# Varying a minibinder against a FAS1-like dehydratase domain

The starting design, a 94-residue minibinder, laid its first two helices across a largely hydrophobic face of a bacterial FAS1-like dehydratase domain-containing protein. Its fourth strand paired with a target strand, and its third helix covered a neighboring patch. All structures and binding outcomes here were computed, not measured.

Target sequence: MLNKTLIGHVLDPVELPVEEGRLKFLAKALGQTDPVYSDLDAARAAGYPHLPAPPTFPFMLEVDALDLVDFMALVGQDLKKLLHGEQSFAYHHPICAGDRITIVKTITDIFDKKNGMLEFLVSENTFTNQAGILCAATRTNYVFRNA

Starting binder: GEDDTDDRATVRDADGSTRTIVLEDGRFSIEPTPDSAATAELIDELQPFISGLSIKNVKRMLQQMVNAFDQAKANGEVHLNILKDDDLDEILRQ

Modelled complex:
Amino acid sequence: MLNKTLIGHVLDPVELPVEEGRLKFLAKALGQTDPVYSDLDAARAAGYPHLPAPPTFPFMLEVDALDLVDFMALVGQDLKKLLHGEQSFAYHHPICAGDRITIVKTITDIFDKKNGMLEFLVSENTFTNQAGILCAATRTNYVFRNA
Amino acid sequence: GEDDTDDRATVRDADGSTRTIVLEDGRFSIEPTPDSAATAELIDELQPFISGLSIKNVKRMLQQMVNAFDQAKANGEVHLNILKDDDLDEILRQ
Repeated sequence: MLNKTLIGHVLDPVELPVEEGRLKFLAKALGQTDPVYSDLDAARAAGYPHLPAPPTFPFMLEVDALDLVDFMALVGQDLKKLLHGEQSFAYHHPICAGDRITIVKTITDIFDKKNGMLEFLVSENTFTNQAGILCAATRTNYVFRNA
Repeated sequence: GEDDTDDRATVRDADGSTRTIVLEDGRFSIEPTPDSAATAELIDELQPFISGLSIKNVKRMLQQMVNAFDQAKANGEVHLNILKDDDLDEILRQ
């Protein structure tokens, strides 16, 4: 059962470094061959101070900041009961190798349907760099089936 | 994928290169090619989150991550529906 007392709870911030090798790995794993993601000269020619993060990289930071199994235990659920997961990403400023990103997770909503057979969890993350610039935000919707 | 099955599916990047996802004994892997090692490593990292999903859903997730490069350039937003169950609408109607 999801813990509804957590609605509006802001988790402690986590600061993580953005490592060049992690960015190159994700781009390569997704088959991206644009040299902006692997060649520093190409990235600088495109106007970045260093290699930029591929899209969806904020998900990797989110998991590194708090493992999803540990997050499920915190909120009172289990990934084995997950019926539907959905994540949206909004990008405001590039995340680049050498940045330090502060991740803040907020639980924005918890509700149920069908007398608790379906439970719904909404979380949001912000990703803010060392200069205090909001780089990205995510919103994640989870649906659990308790049977 | 034209040739997708319950235990094999292909994901295609922008240049037409492919990655083949294989489901065997409840575990997802990537069919080995010279260029697939990083994709295999990503799937292994994601295994706790994708265990128990269908090949169709895992393909959808990976294809959406691949497609996100173009989507982010177009409008500054990306949306992933990585675990969508087609029966959710039916369950909610009951």

Each mutant was built on and compared with the baseline, the best design up to that point.

## 1. L62P and N81L

Binder L62, in helix 2, grazed target L30, while N81, in strand 4, grazed target G85 and E86. With L62P and N81L introduced, we saw far looser predicted binding, and the baseline stayed. No reliable binding arrangement emerged. Proline may have disrupted the helix, but neither change was tested alone.

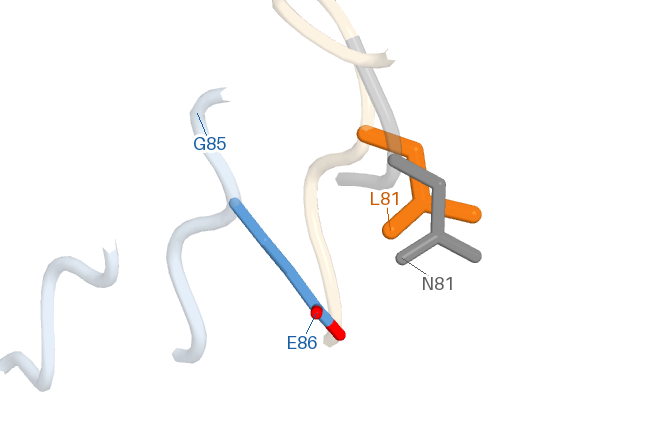
N81L beside target G85 and E86, with the old side chain gray, the new one orange and target residues blue. In every panel, a dashed line is a polar contact in that particular model; the text goes by what most predictions agree on, which may be fewer bonds.

## 2. D13L and F69D

Binder D13, in strand 1, skimmed target L30 and G31; F69, in helix 2, rested against target L30, Q32, Y37, P54 and P55. The binder with D13L and F69D was expected to bind more avidly and became the baseline.

L13 packed against target L30 and G31, and neighboring binder A14 and D15 gained backbone hydrogen bonds there. D69 hydrogen-bonded to target Y37, despite the nearby negative charge of target D34. Either change could have helped.

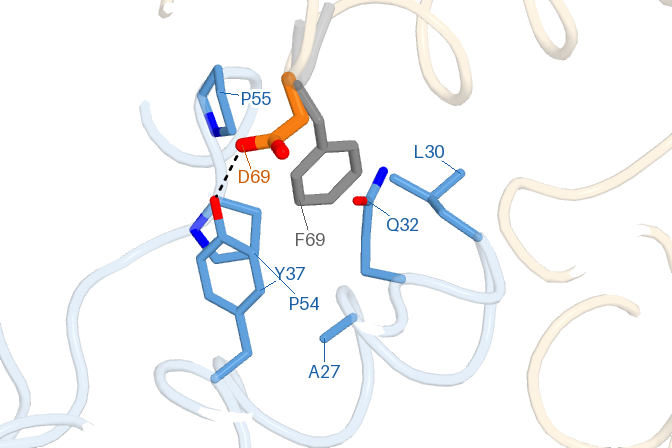
F69D with target A27, L30, Q32, Y37, P54 and P55.

## 3. V66S and E77K

Binder V66, in helix 2, touched target L30 and hydrogen-bonded through its backbone to target Q32; loop residue E77 brushed target F89 and Y91. When V66S and E77K were made, the binder was predicted to bind better, and both were kept.

S66 added a hydrogen bond to the backbone of target L30, whereas K77 remained peripheral. That suggested serine mattered more, without proving it.

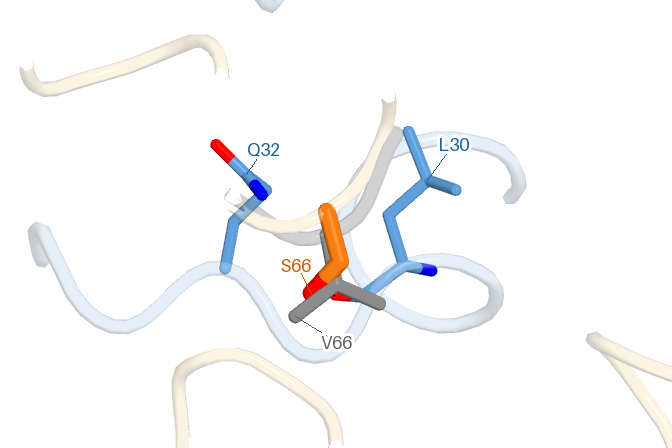
V66S with target L30 and Q32.

## 4. S66M

This mutant replaced binder S66, hydrogen-bonded to target L30, with methionine. Modelled binding was greatly diminished, so serine stayed. M66 still touched L30 but lost the bond, suggesting that hydrophobic contact could not replace a well-placed hydroxyl.

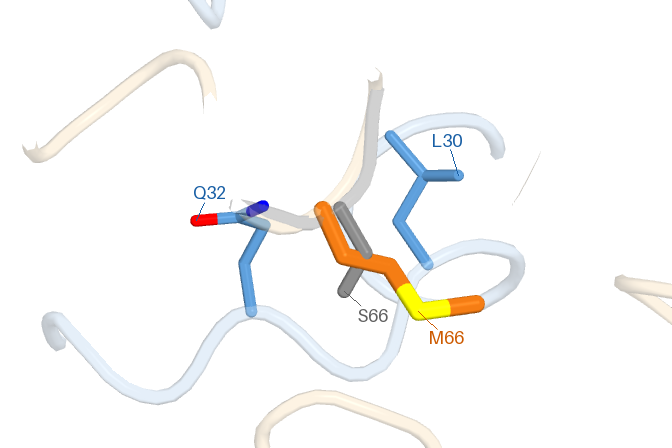
S66M with target L30 and Q32.

## 5. L92A

Binder L92, in helix 3, lay against target K114, M117 and L118. For L92A, the predicted binding verdict was favorable, and the change joined the baseline.

Alanine kept the K114 and L118 contacts. Elsewhere, binder P48 reached target L68, and binder F49 reached target L66 and L82. The smaller side chain may have let the binder settle differently.

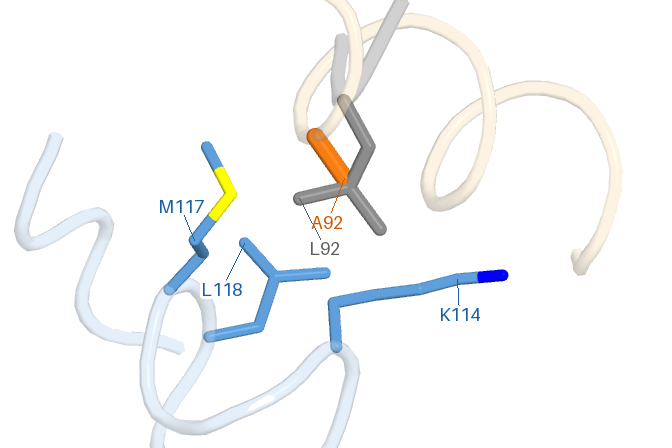
L92A with target K114, M117 and L118.

## 6. L53G and S66K

Binder loop residue L53 touched target L83, and S66 bonded to target L30 and Q32. Introducing L53G and S66K gave far looser computed binding, and neither was kept. Both positions lost steady contact with the target, so the missing hydrophobic packing and hydrogen bonds could each have contributed.

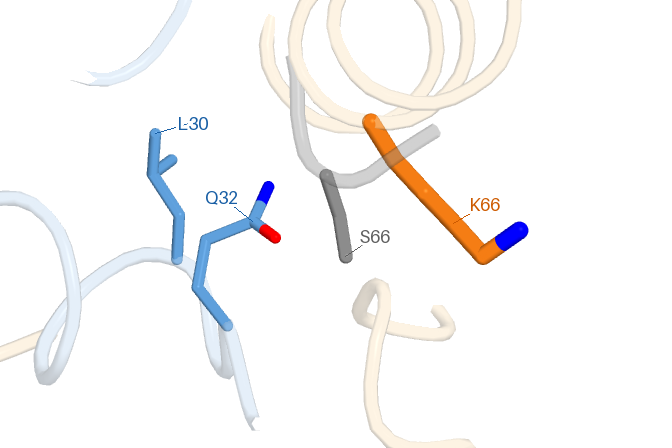
S66K with target L30 and Q32.

## 7. D69E

Binder D69 hydrogen-bonded to target Y37, touched P55 and lay near D34. The D69E mutant was expected to bind about as avidly as the baseline, which was retained. Glutamate reproduced those interactions, so the site apparently accommodated either length of acid.

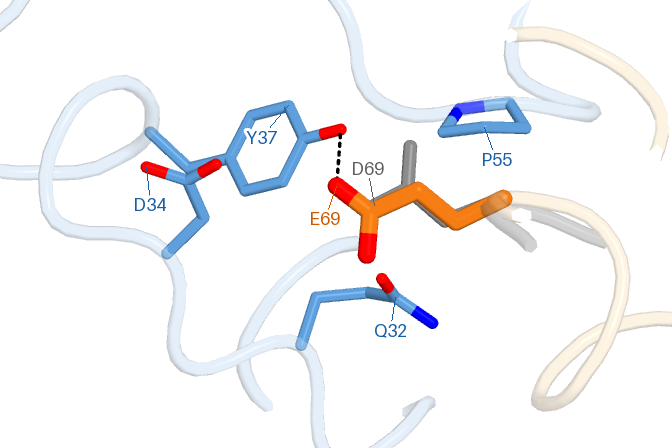
D69E with target Q32, D34, Y37 and P55.

## 8. V78A

Binder V78, in strand 4, paired its backbone with target F89 and nestled against F89 and Y91. With V78A made, the binder was predicted to bind worse, and valine stayed. Alanine preserved the pairing but no longer reached Y91, suggesting that side-chain packing reinforced the strand.

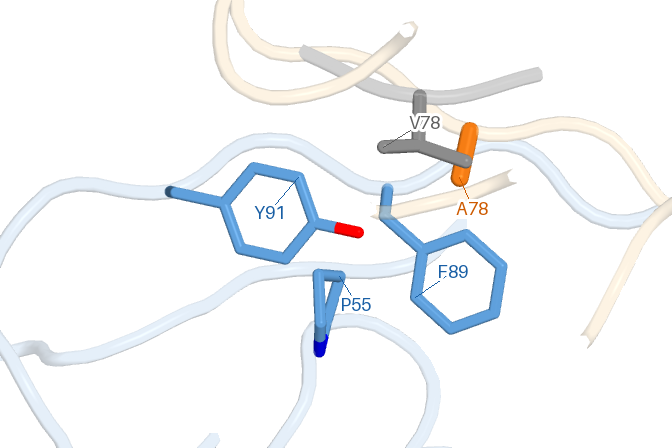
V78A with target P55, F89 and Y91.

## 9. E45V and L46G

In helix 1, binder E45 formed a salt bridge with target R22 near target D64, and L46 contacted target F59. The mutant carried E45V and L46G; predicted binding was sharply diminished, and both were dropped.

The binder could not be placed with confidence. Possible causes included the lost charge pair, lost packing and glycine's tendency to destabilize helices.

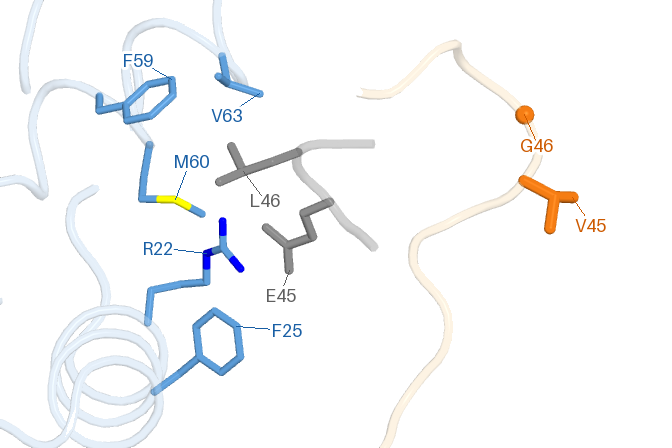
E45V and L46G, laid onto the earlier design's pose, with target R22, F25, F59, M60 and V63.

## 10. L42F and S66Y

Binder L42, in helix 1, sat among target L26, A29, L30 and M60, while S66 bonded to target L30 and Q32. For L42F with S66Y, the computed verdict was unfavorable, and the baseline stood.

F42 exchanged target L30 for F25, and Y66 touched L30 without serine's hydrogen bonds. Either ring may have fitted poorly.

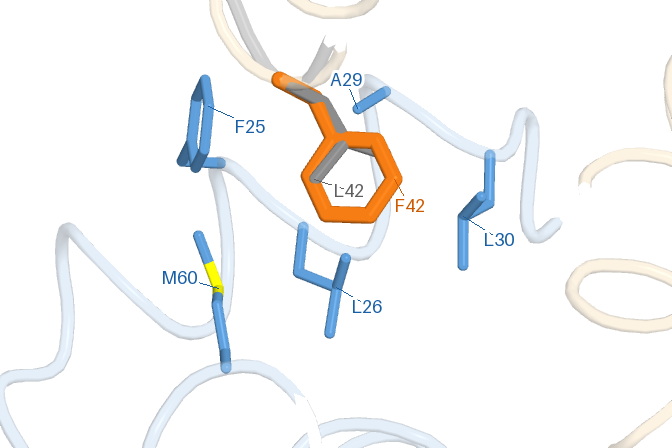
L42F with target F25, L26, A29, L30 and M60.

## 11. R19K

Binder R19, in strand 2, only just reached target K28. On introducing R19K, we saw essentially steady predicted binding, and arginine was retained. Lysine made no consistent contact, as suited a position that probably contributed little.

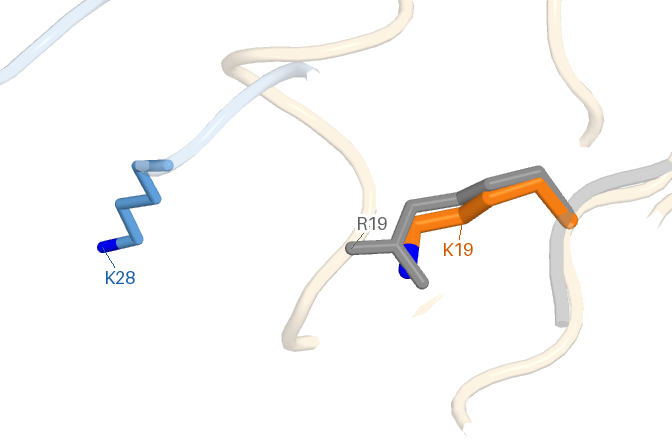
R19K with target K28.

## 12. L53M and A68R

Binder L53 leaned on target L83, and A68, in helix 2, on target P55. The binder with L53M and A68R was expected to bind far less avidly and was set aside. Neither new residue held a steady contact. Arginine may have been too bulky beside P55, though methionine's effect could not be separated.

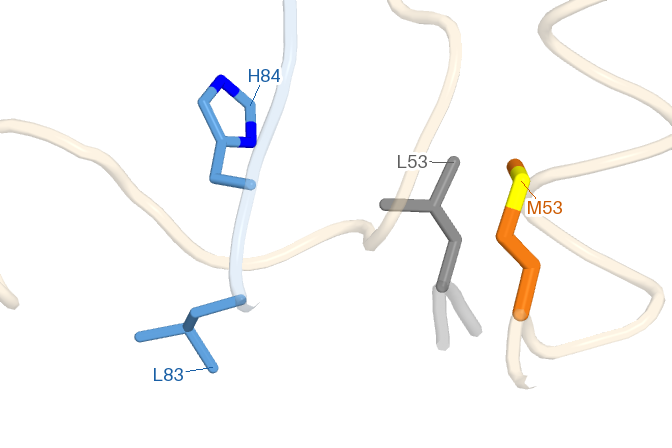
L53M with target L83 and H84.

## 13. L42F and L83F

Binder L42 contacted target L26, A29, L30 and M60. The binder's own L83, in a loop, touched target L83, G85 and V143 and shared a backbone hydrogen bond with G85. Once L42F and L83F were made, modelled binding was worse, and neither was kept.

F42 again traded target L30 for F25, while F83 lost target L83 and the G85 bond. Either could have been responsible.

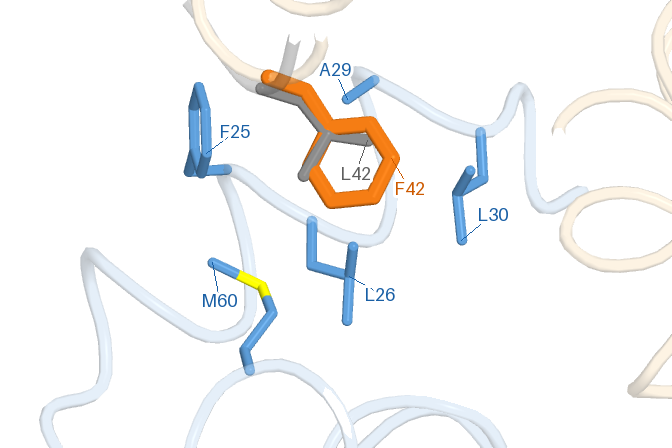
L42F with target F25, L26, A29, L30 and M60.

## 14. L83F

This mutant changed only binder L83, the neighbor of target L83, G85 and V143, to phenylalanine. Predicted binding was diminished, and leucine stayed. Binder residues 82 and 83 both lost their backbone bonds to target G85, suggesting that the ring pried open the end of the strand pairing.

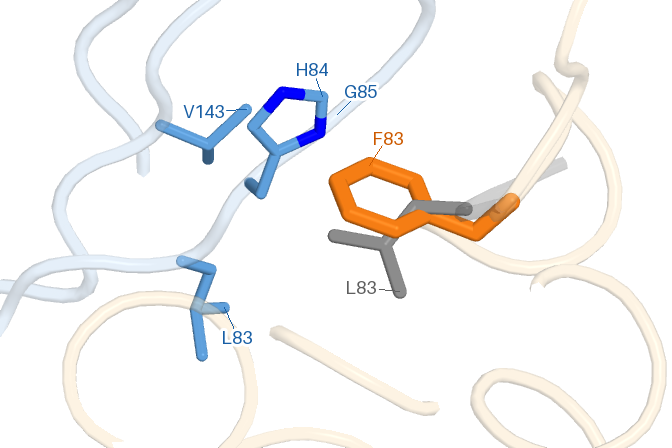
Binder L83F with target L83, H84, G85 and V143.

## 15. E45V and F49G

Binder E45 paired with target R22. F49, also in helix 1, contacted target V63, L66, L68, L82 and Y142 and made a backbone bond with target H84. For E45V with F49G, the predicted verdict was neutral, leaving the baseline unchanged.

V45 lost the salt bridge, and G49 kept only the backbone bond; the contacts did not explain this tolerance. The result hinted that L46G had been the costlier change in mutant 9.

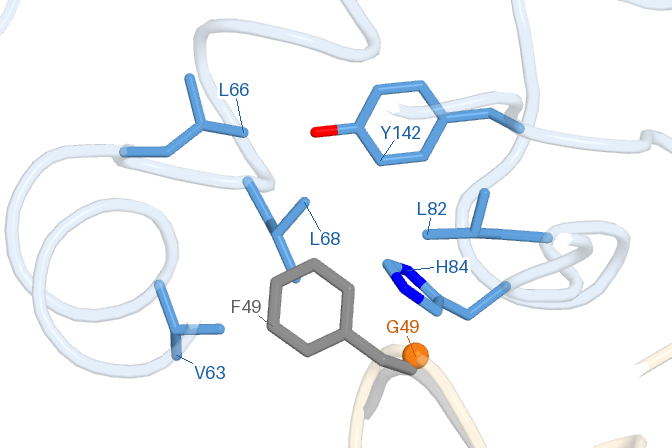
F49G with target V63, L66, L68, L82, H84 and Y142.

## 16. A38D and S66V

Binder A38, in helix 1, fitted against target F25, K28 and A29, and S66 bonded to target L30 and Q32. Introducing A38D and S66V produced far looser predicted binding, so both were discarded.

D38 kept alanine's neighbors but put a charge against partly nonpolar surface, while V66 lost the L30 hydrogen bond. Both were plausible costs.

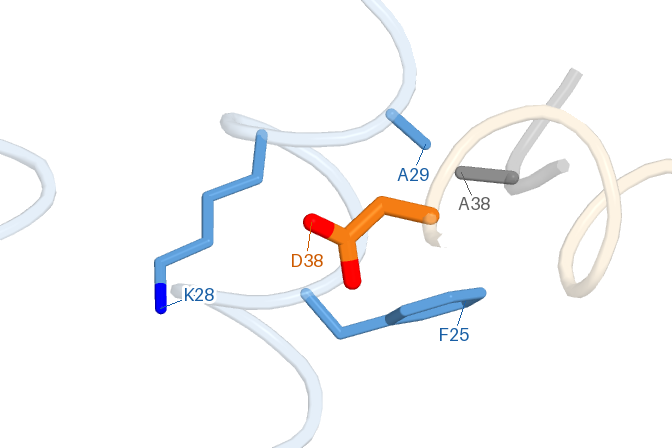
A38D with target F25, K28 and A29.

## 17. K77Y

Binder loop residue K77 lightly touched target F89 and Y91. The K77Y mutant was expected to bind less avidly than the baseline, so lysine remained. Tyrosine also made only glancing contacts, and binder H79 lost its packing against target E86 and S88. The local contacts offered no clear cause.

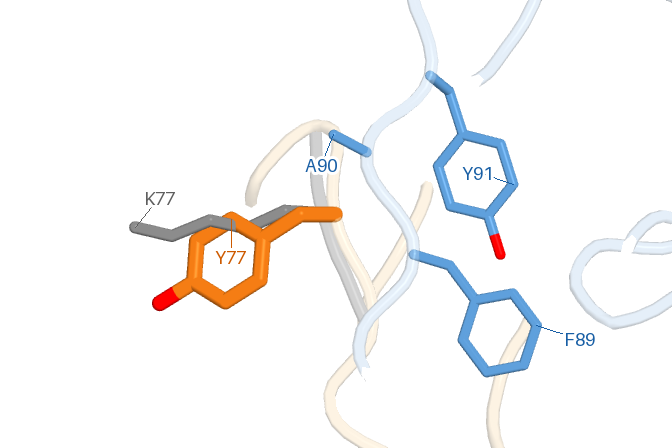
K77Y with target F89, A90 and Y91.

## 18. L46A and D69F

Binder L46 touched target F59, while D69 bonded to target Y37 and touched P55. When L46A and D69F were made, the binder was predicted to bind far worse, and the baseline held.

A46 contacted target F25 instead of F59. F69 spread over target Q32, Y37, P54 and P55 without the hydrogen bond. Either loss could have driven the decline.

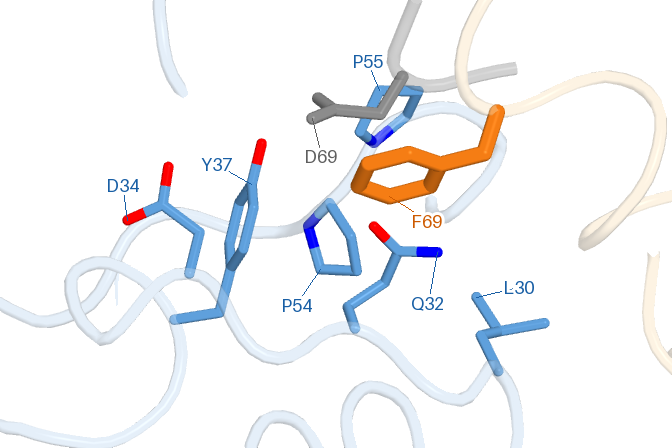
D69F with target L30, Q32, D34, Y37, P54 and P55.

## The best design and what the target wanted

Mutant 5 ranked highest, carrying D13L, V66S, F69D, E77K and L92A. Its predicted binding was far better than that of the start, and its interface was confidently modelled.

Final binder: GEDDTDDRATVRLADGSTRTIVLEDGRFSIEPTPDSAATAELIDELQPFISGLSIKNVKRMLQQMSNADDQAKANGKVHLNILKDDDLDEIARQ

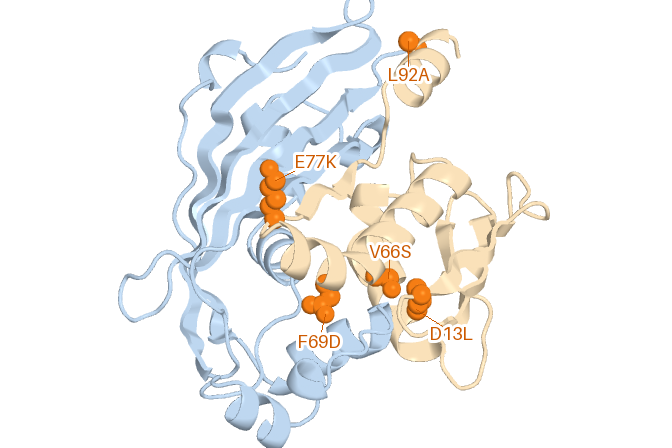
The final complex, with the target pale blue, the binder pale orange and side chains differing from the start as orange spheres.

The predictions favored a hydrophobic helix 1, with binder A38, L42 and L46 facing target F25, L26, A29, F59 and M60. They also favored backbone pairing along target G85 to F89, supported by aliphatic binder V78 and L83, and a small alanine at 92.

On helix 2, they favored hydrogen-bonding side chains: serine at 66 for the backbone of target L30, and either acid at 69 for target Y37. Binder L13, L53, A68 and K77 also belonged to the preferred combination, although positions 13, 38, 42, 46, 53 and 68 were only ever changed alongside another. R19K and the E45V and F49G pair were tolerated.

The clearest changes to avoid, each predicted to weaken binding alone, were S66M, V78A, L83F and K77Y. More tentatively, the predictions argued against shrinking binder L46, replacing L53, charging position 38 or 68, placing a ring at 42, or putting proline inside helix 2.